User: What is the target?

Reply: It is a HicB family antitoxin, or possibly one domain of it, from a type II toxin-antitoxin system of Campylobacter cuniculorum.

User: The target sequence is: MKKGQKYYTSLPYKMIVQKIEKSKYNEEEFVAFYKEYPKITGIGKSEVKAITELKKAFKEFIEQCLKNNVEIKEPILKEKKVKVMILMRQNTLKRIGEKVSNRSKFLDLAANYILDRGINLETD

The starting nanobody is: QVQLQESGGGLVQAGGSLRLSCAVSGILFSFSVMYWYRQAPGKQRELVAIITSLGRTKYADSAKGRFTISRDNTKNTVYLQMDNLKPEDTAVYYCNALEGGYHYWGQGTQVTVSS

This is the structural model for those sequences.
Amino acid sequence: MKKGQKYYTSLPYKMIVQKIEKSKYNEEEFVAFYKEYPKITGIGKSEVKAITELKKAFKEFIEQCLKNNVEIKEPILKEKKVKVMILMRQNTLKRIGEKVSNRSKFLDLAANYILDRGINLETD
Amino acid sequence: QVQLQESGGGLVQAGGSLRLSCAVSGILFSFSVMYWYRQAPGKQRELVAIITSLGRTKYADSAKGRFTISRDNTKNTVYLQMDNLKPEDTAVYYCNALEGGYHYWGQGTQVTVSS
Repeated sequence: MKKGQKYYTSLPYKMIVQKIEKSKYNEEEFVAFYKEYPKITGIGKSEVKAITELKKAFKEFIEQCLKNNVEIKEPILKEKKVKVMILMRQNTLKRIGEKVSNRSKFLDLAANYILDRGINLETD
Repeated sequence: QVQLQESGGGLVQAGGSLRLSCAVSGILFSFSVMYWYRQAPGKQRELVAIITSLGRTKYADSAKGRFTISRDNTKNTVYLQMDNLKPEDTAVYYCNALEGGYHYWGQGTQVTVSS
């Protein structure tokens, strides 16, 4: 079955919404774009308006690609894993191990939870 | 690689008109947000106009009623039509594209309005 617009617009593309510094220069305070398609841009006075414009622009982009038989890249669902060494408190590792069997998976999920929500942690 | 090239600047008498152009490459122009900024000597760079990918426009108060931003997606070009020019419009005019949360700037084109 050929993939259509509904298929592509329902894929889990990573949306980034940022506040552009409010200033005397620009009252459109928010920008939204997809990580996989950062060249498609929505702006607005609120996060909702920026996201709405992004979704409309992306829908038009998908329609153009389908009409012209241009390939549409899909979000990467499987990511490359890299071995790294980190220092962590022994008790923290123990507490993790008591809850889960795969400590690396737990740490990756926890880190992405923080990163996806833009939570700023003091690490110094 | 994003490239922006402004043109159409020059010397013009007060009350006259100029049309600035900005040719853009390295982006999906039809889906970008485009800006015109200007910077007069000794002043901070200021917004002049915005045009979104959906065609929504917005103007600084100093530009309203005199300047018109437009785009031609078939030529990957954004325009600034400037009418009823005044000496205080003298500045370097910059084209700007917003992509991935990052602003890309052209080199600018000089507009000089003599009285």

Where does it sit?

Reply: Numbering each chain sequentially, its CDRs cover the target's P38–I43 stretch and a neighboring helix bearing E53, E60 and F61. Every structure and outcome here is computed, with no measurements behind it. Each mutant is built from and compared with the incumbent, the best design so far.

User: What do L28F in CDR1 and I50D in CDR2 do?

Reply: The mutant ranks worse. Binder L28 lies against target K39 and F61, while I50 grazes N26, E28 and I43. The mutant has no reliable pose, so neither replacement can be singled out.

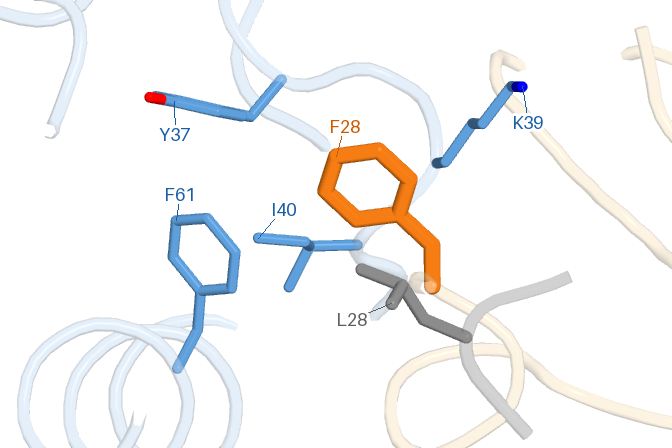
L28F near target Y37, K39, I40 and F61, with the old side chain gray, the new orange and target residues blue. Here and below, any dashes link polar atoms that lie close in one sampled model; only those that persist from model to model count as bonds in the text.

User: And S32R in CDR1?

Reply: It is predicted to strengthen binding and becomes the incumbent. Serine hardly reaches target K39, whereas arginine packs against it despite their like charges. Binder I27 also meets K39, and binder E99 forms a salt bridge to it. The added packing may outweigh the repulsion.

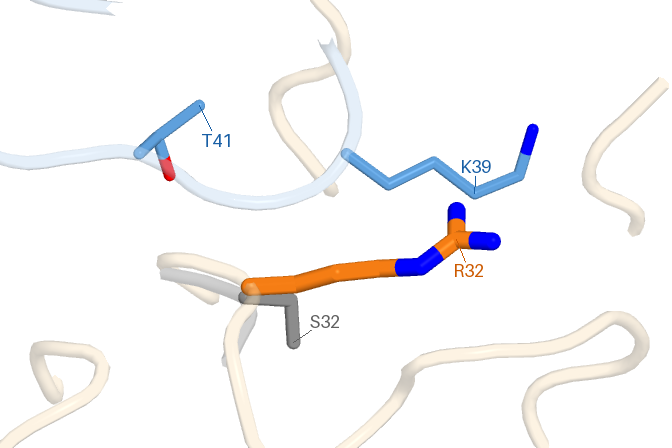
S32R beside target K39 and T41.

User: What about L28F alone?

Reply: The ranking is essentially unchanged, so leucine stays. The ring keeps leucine's contacts with target K39, I40 and F61 and adds Y37, but binder I27 and E99 lose interactions with K39. This tolerance casts suspicion on I50D earlier, although the background differs.

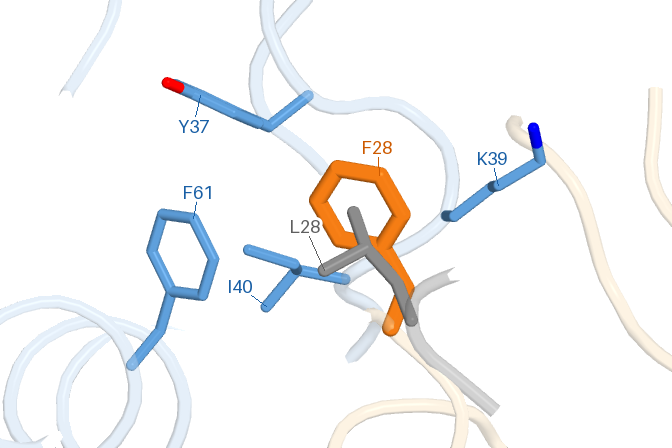
L28F among target Y37, K39, I40 and F61.

User: R56K in CDR2 with G100T in CDR3?

Reply: That is a large predicted loss. Binder R56 hydrogen-bonds to target I43's backbone and pairs with E53, while G100 bonds backbone to backbone with P38. No dependable pose remains. Lysine may miss arginine's hydrogen-bonding geometry, or threonine may strain the loop.

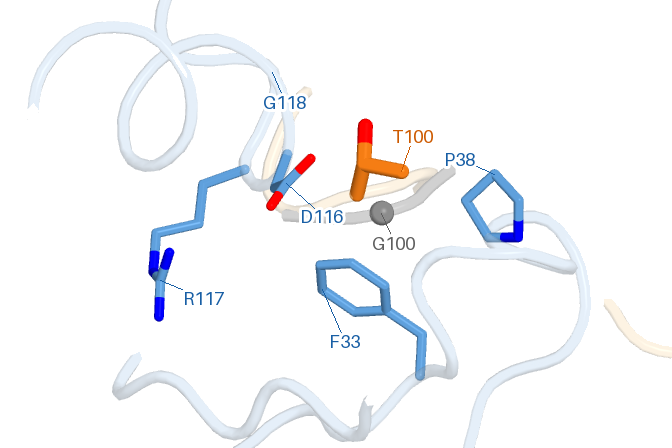
G100T near target F33, P38 and D116–G118.

User: R32S with R56S?

Reply: This ranks far worse, and its placement is uncertain. Serine 32 undoes the earlier replacement, but the starting design docks with it. That points toward R56S, whose short, neutral side chain cannot form a salt bridge with target E53.

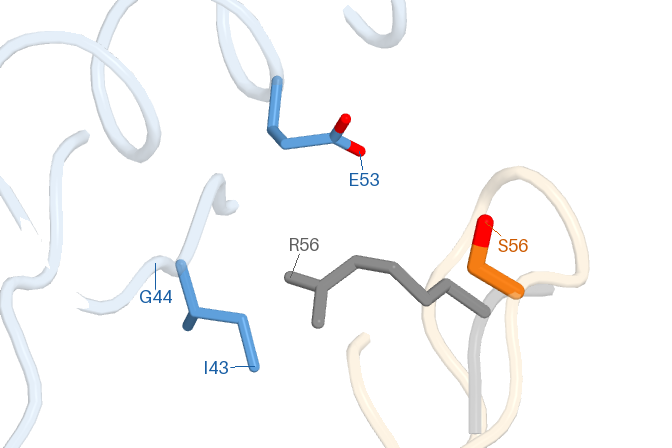
R56S beside target I43, G44 and E53.

User: F31Y in CDR1?

Reply: Predicted binding stays about level, and phenylalanine is kept. Both rings lie on target I40, E60 and F61, with a backbone hydrogen bond to T41. Tyrosine drops the Q64 contact, and its hydroxyl brings no evident benefit.

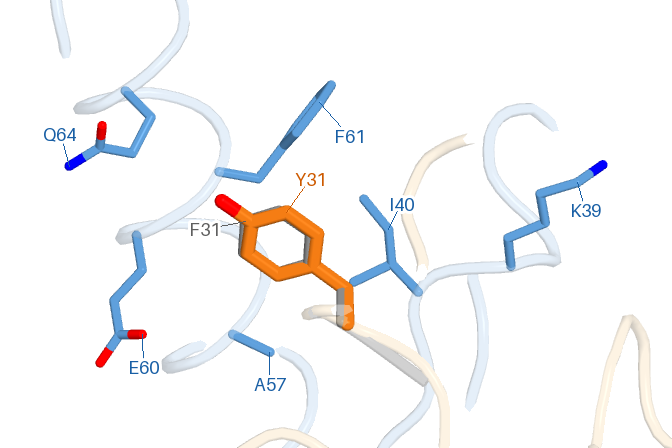
F31Y among target I40, E60, F61 and Q64.

User: F31P with S53D in CDR2?

Reply: They are predicted to weaken binding sharply, and no trustworthy pose emerges. Binder F31 and S53 both hydrogen-bond to target T41's backbone. Proline lacks an aromatic ring and a backbone NH, while aspartate is a poor hydrogen-bond donor, so either could be responsible.

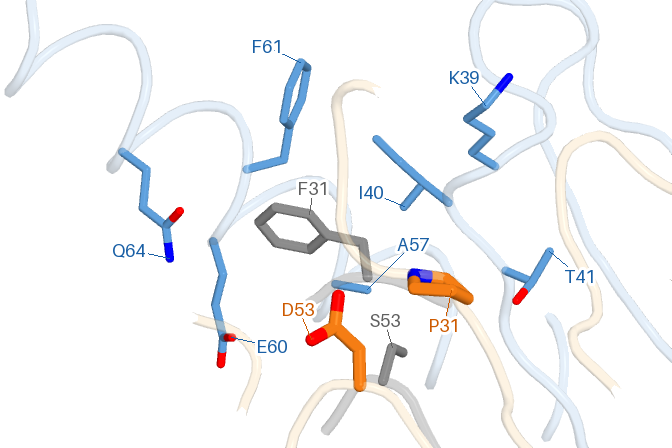
F31P and S53D, laid onto the earlier pose, near target I40, T41 and F61.

User: S30T in CDR1 with G100H?

Reply: The pair ranks worse. Binder S30 brushes target Q64, while threonine makes no lasting contact. Histidine keeps glycine's bond to target P38 and adds contacts including Q18 and F33, but binder I27 and E99 lose interactions with K39. The contacts leave the decline unexplained.

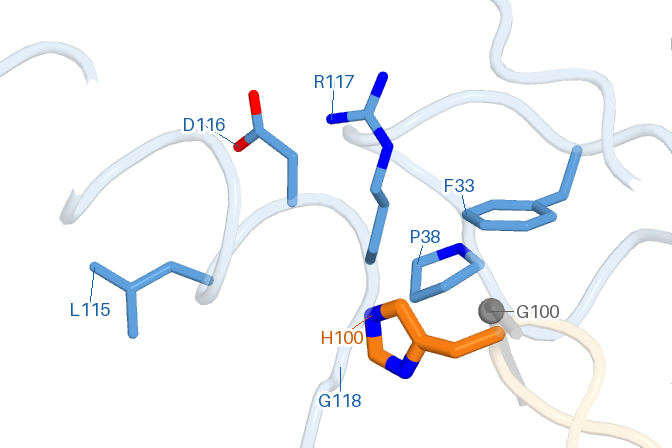
G100H beside target F33, P38 and L115–G118.

User: R32Y with G100E?

Reply: A large predicted loss follows. Binder R32 rests on target K39 and G100 bonds to neighboring P38, but the mutant cannot be placed reliably, leaving the cause open.

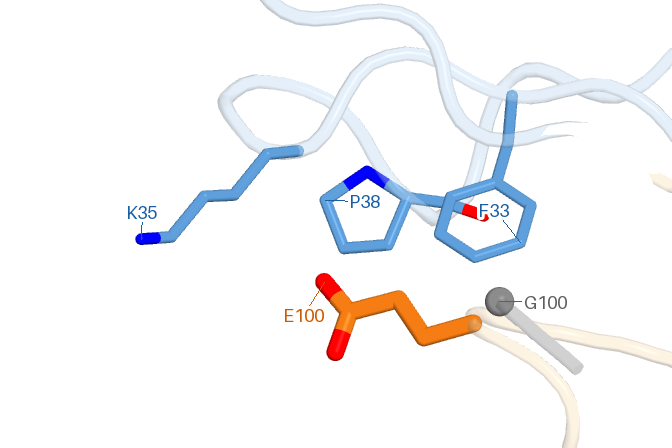
G100E, laid onto the earlier pose, near target F33, K35 and P38.

User: And R32Y by itself?

Reply: It ranks about the same, so arginine stays. Tyrosine also packs on target K39 and adds a hydrogen bond, suggesting that reach matters more than charge here. It also implicates G100E in the previous loss.

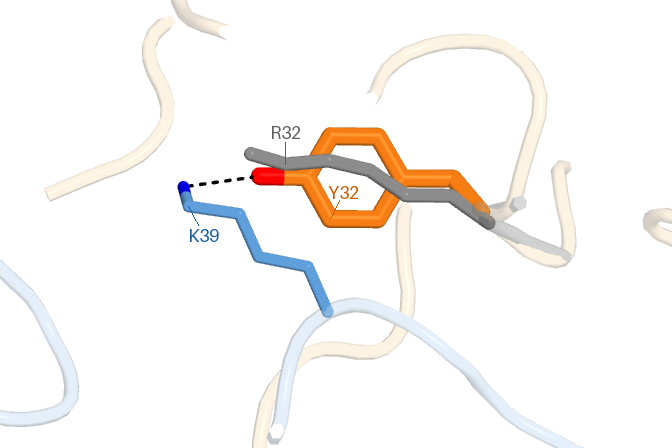
R32Y beside target K39, with the old binder laid onto the new pose.

User: S30R with H103R in CDR3?

Reply: This is a predicted gain, and both enter the incumbent. Arginine 30 packs on target Q64, which serine only skims. Arginine 103, like histidine, just grazes target I20, and now N26 too. Binder F31 loses its backbone bond to T41. The Q64 packing may help, but neither replacement is isolated.

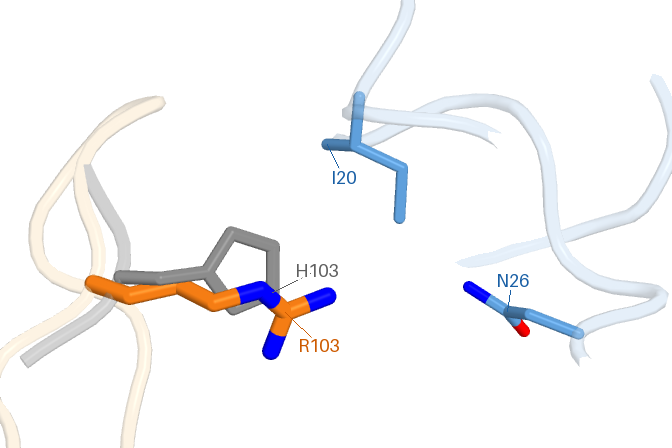
H103R near target I20 and N26.

User: K58E in CDR2 with G101P in CDR3?

Reply: The mutant ranks better and takes over as incumbent. Lysine 58 pairs with target E27 and E28 but sits near positive K45; glutamate pairs with target K22 instead. Proline packs on target Q18 and F33, which glycine scarcely touches, and may stiffen the loop. Binder Y35 and Y37 gain hydrogen bonds to target E29 and the K22 backbone, respectively. Either replacement could drive the improvement.

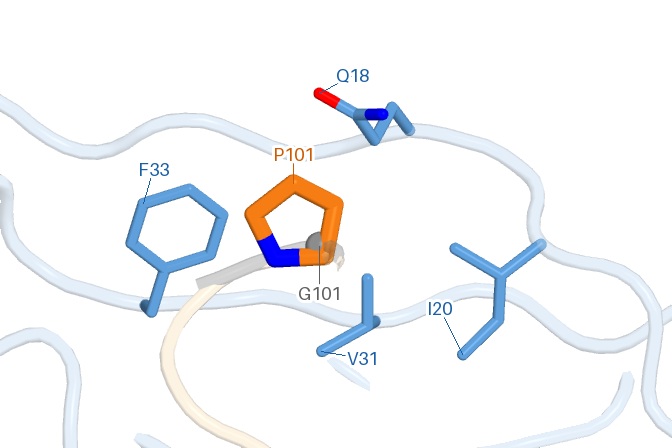
G101P among target Q18, I20, V31 and F33.

User: I50A with R56G?

Reply: Together they are predicted to weaken binding. Binder I50 packs on target K22 and I43, and R56 holds E53 and the I43 backbone. Neither small substitute keeps a steady contact, which plausibly explains the loss.

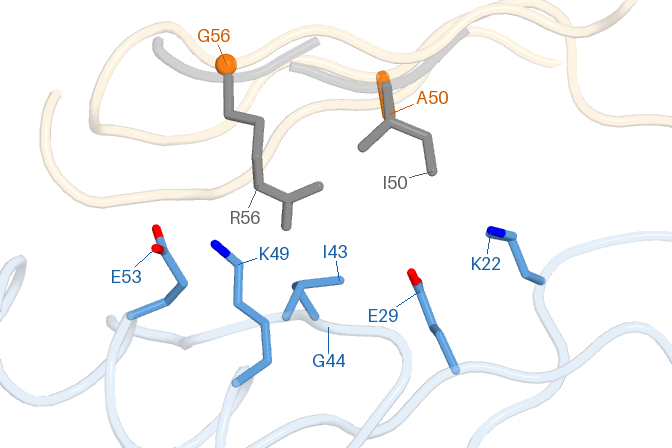
R56G and I50A near target K22, I43 and E53.

User: L28Q with I50Q?

Reply: This ranks far worse. Glutamine 28 gives up leucine's packing on target K39 and F61, and glutamine 50 loses K22 and only skims I43 and E53. The binder shifts, breaking its Y35 and Y37 hydrogen bonds. Polar amides probably suit one or both greasy contacts poorly.

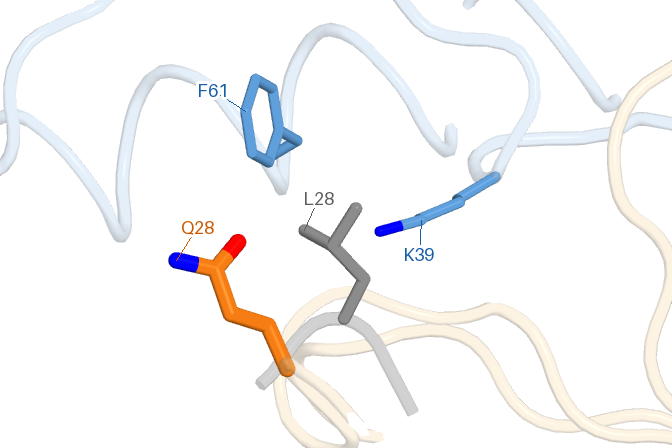
L28Q beside target K39 and F61.

User: T52Y in CDR2?

Reply: The predicted loss is large. Threonine sits against target I43, whereas tyrosine hardly contacts it, and binder Y35 and Y37 lose their hydrogen bonds. The ring is probably too bulky to let this face settle.

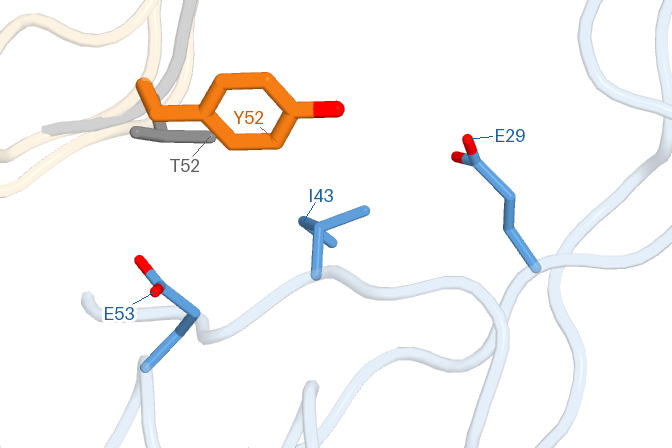
T52Y near target E29, I43 and E53.

User: V33A in CDR1 with L54T in CDR2?

Reply: They rank worse. Alanine keeps target I43 but trades valine's packing on T41 for a backbone hydrogen bond. Threonine keeps target K56 but loses leucine's contact with E53. Binder R103 also loses a salt bridge to target E29. Reduced nonpolar packing is a plausible cause.

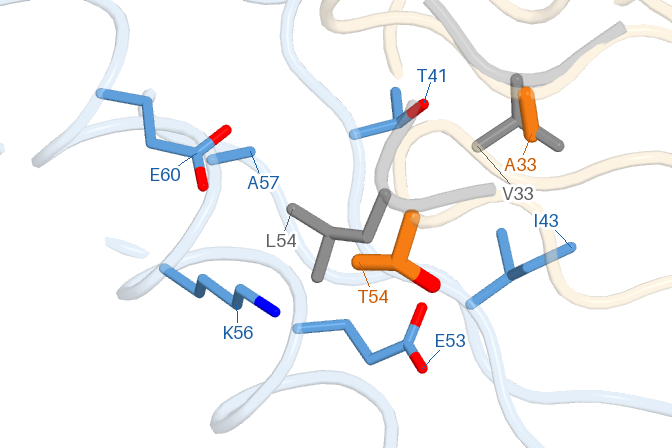
L54T and V33A near target T41, I43, E53 and K56.

User: Which design is best overall?

Reply: The incumbent with S30R, S32R, K58E, G101P and H103R ranks far better than the start and has a confidently predicted interface.

Its sequence is: QVQLQESGGGLVQAGGSLRLSCAVSGILFRFRVMYWYRQAPGKQRELVAIITSLGRTEYADSAKGRFTISRDNTKNTVYLQMDNLKPEDTAVYYCNALEGPYRYWGQGTQVTVSS

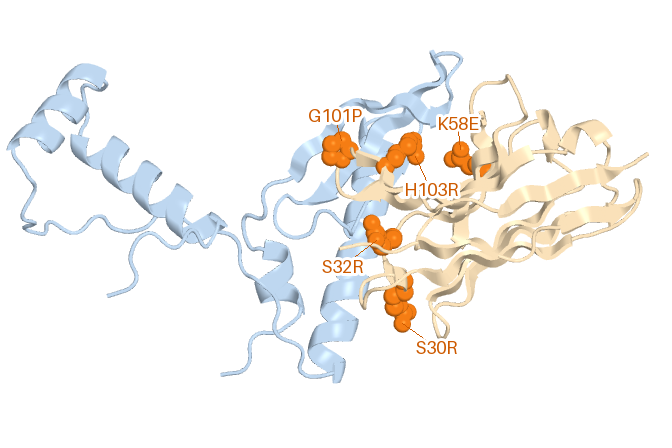
The final complex, with the target pale blue, the binder pale orange and changed side chains as orange spheres.

User: What does this target want from a binder?

Reply: The predictions favor hydrophobic side chains at binder 28 and 31 against target F61, with an aromatic at 31, and a long side chain at 32 against target K39. Around target I43 they favor binder V33, I50 and a compact T52, with L54 and R56 reaching the helix at E53.

Binder R30 with R103, and E58 with P101, are favored as pairs. Along with binder Y35 and Y37, they cover target Q64, K22, E29 and F33 in the final model.

The predictions argue most directly against a bulky ring at binder 52. From paired replacements, they also discourage polar or tiny residues at 50, shrinking 33 and 54 together, and giving up R56 or G100.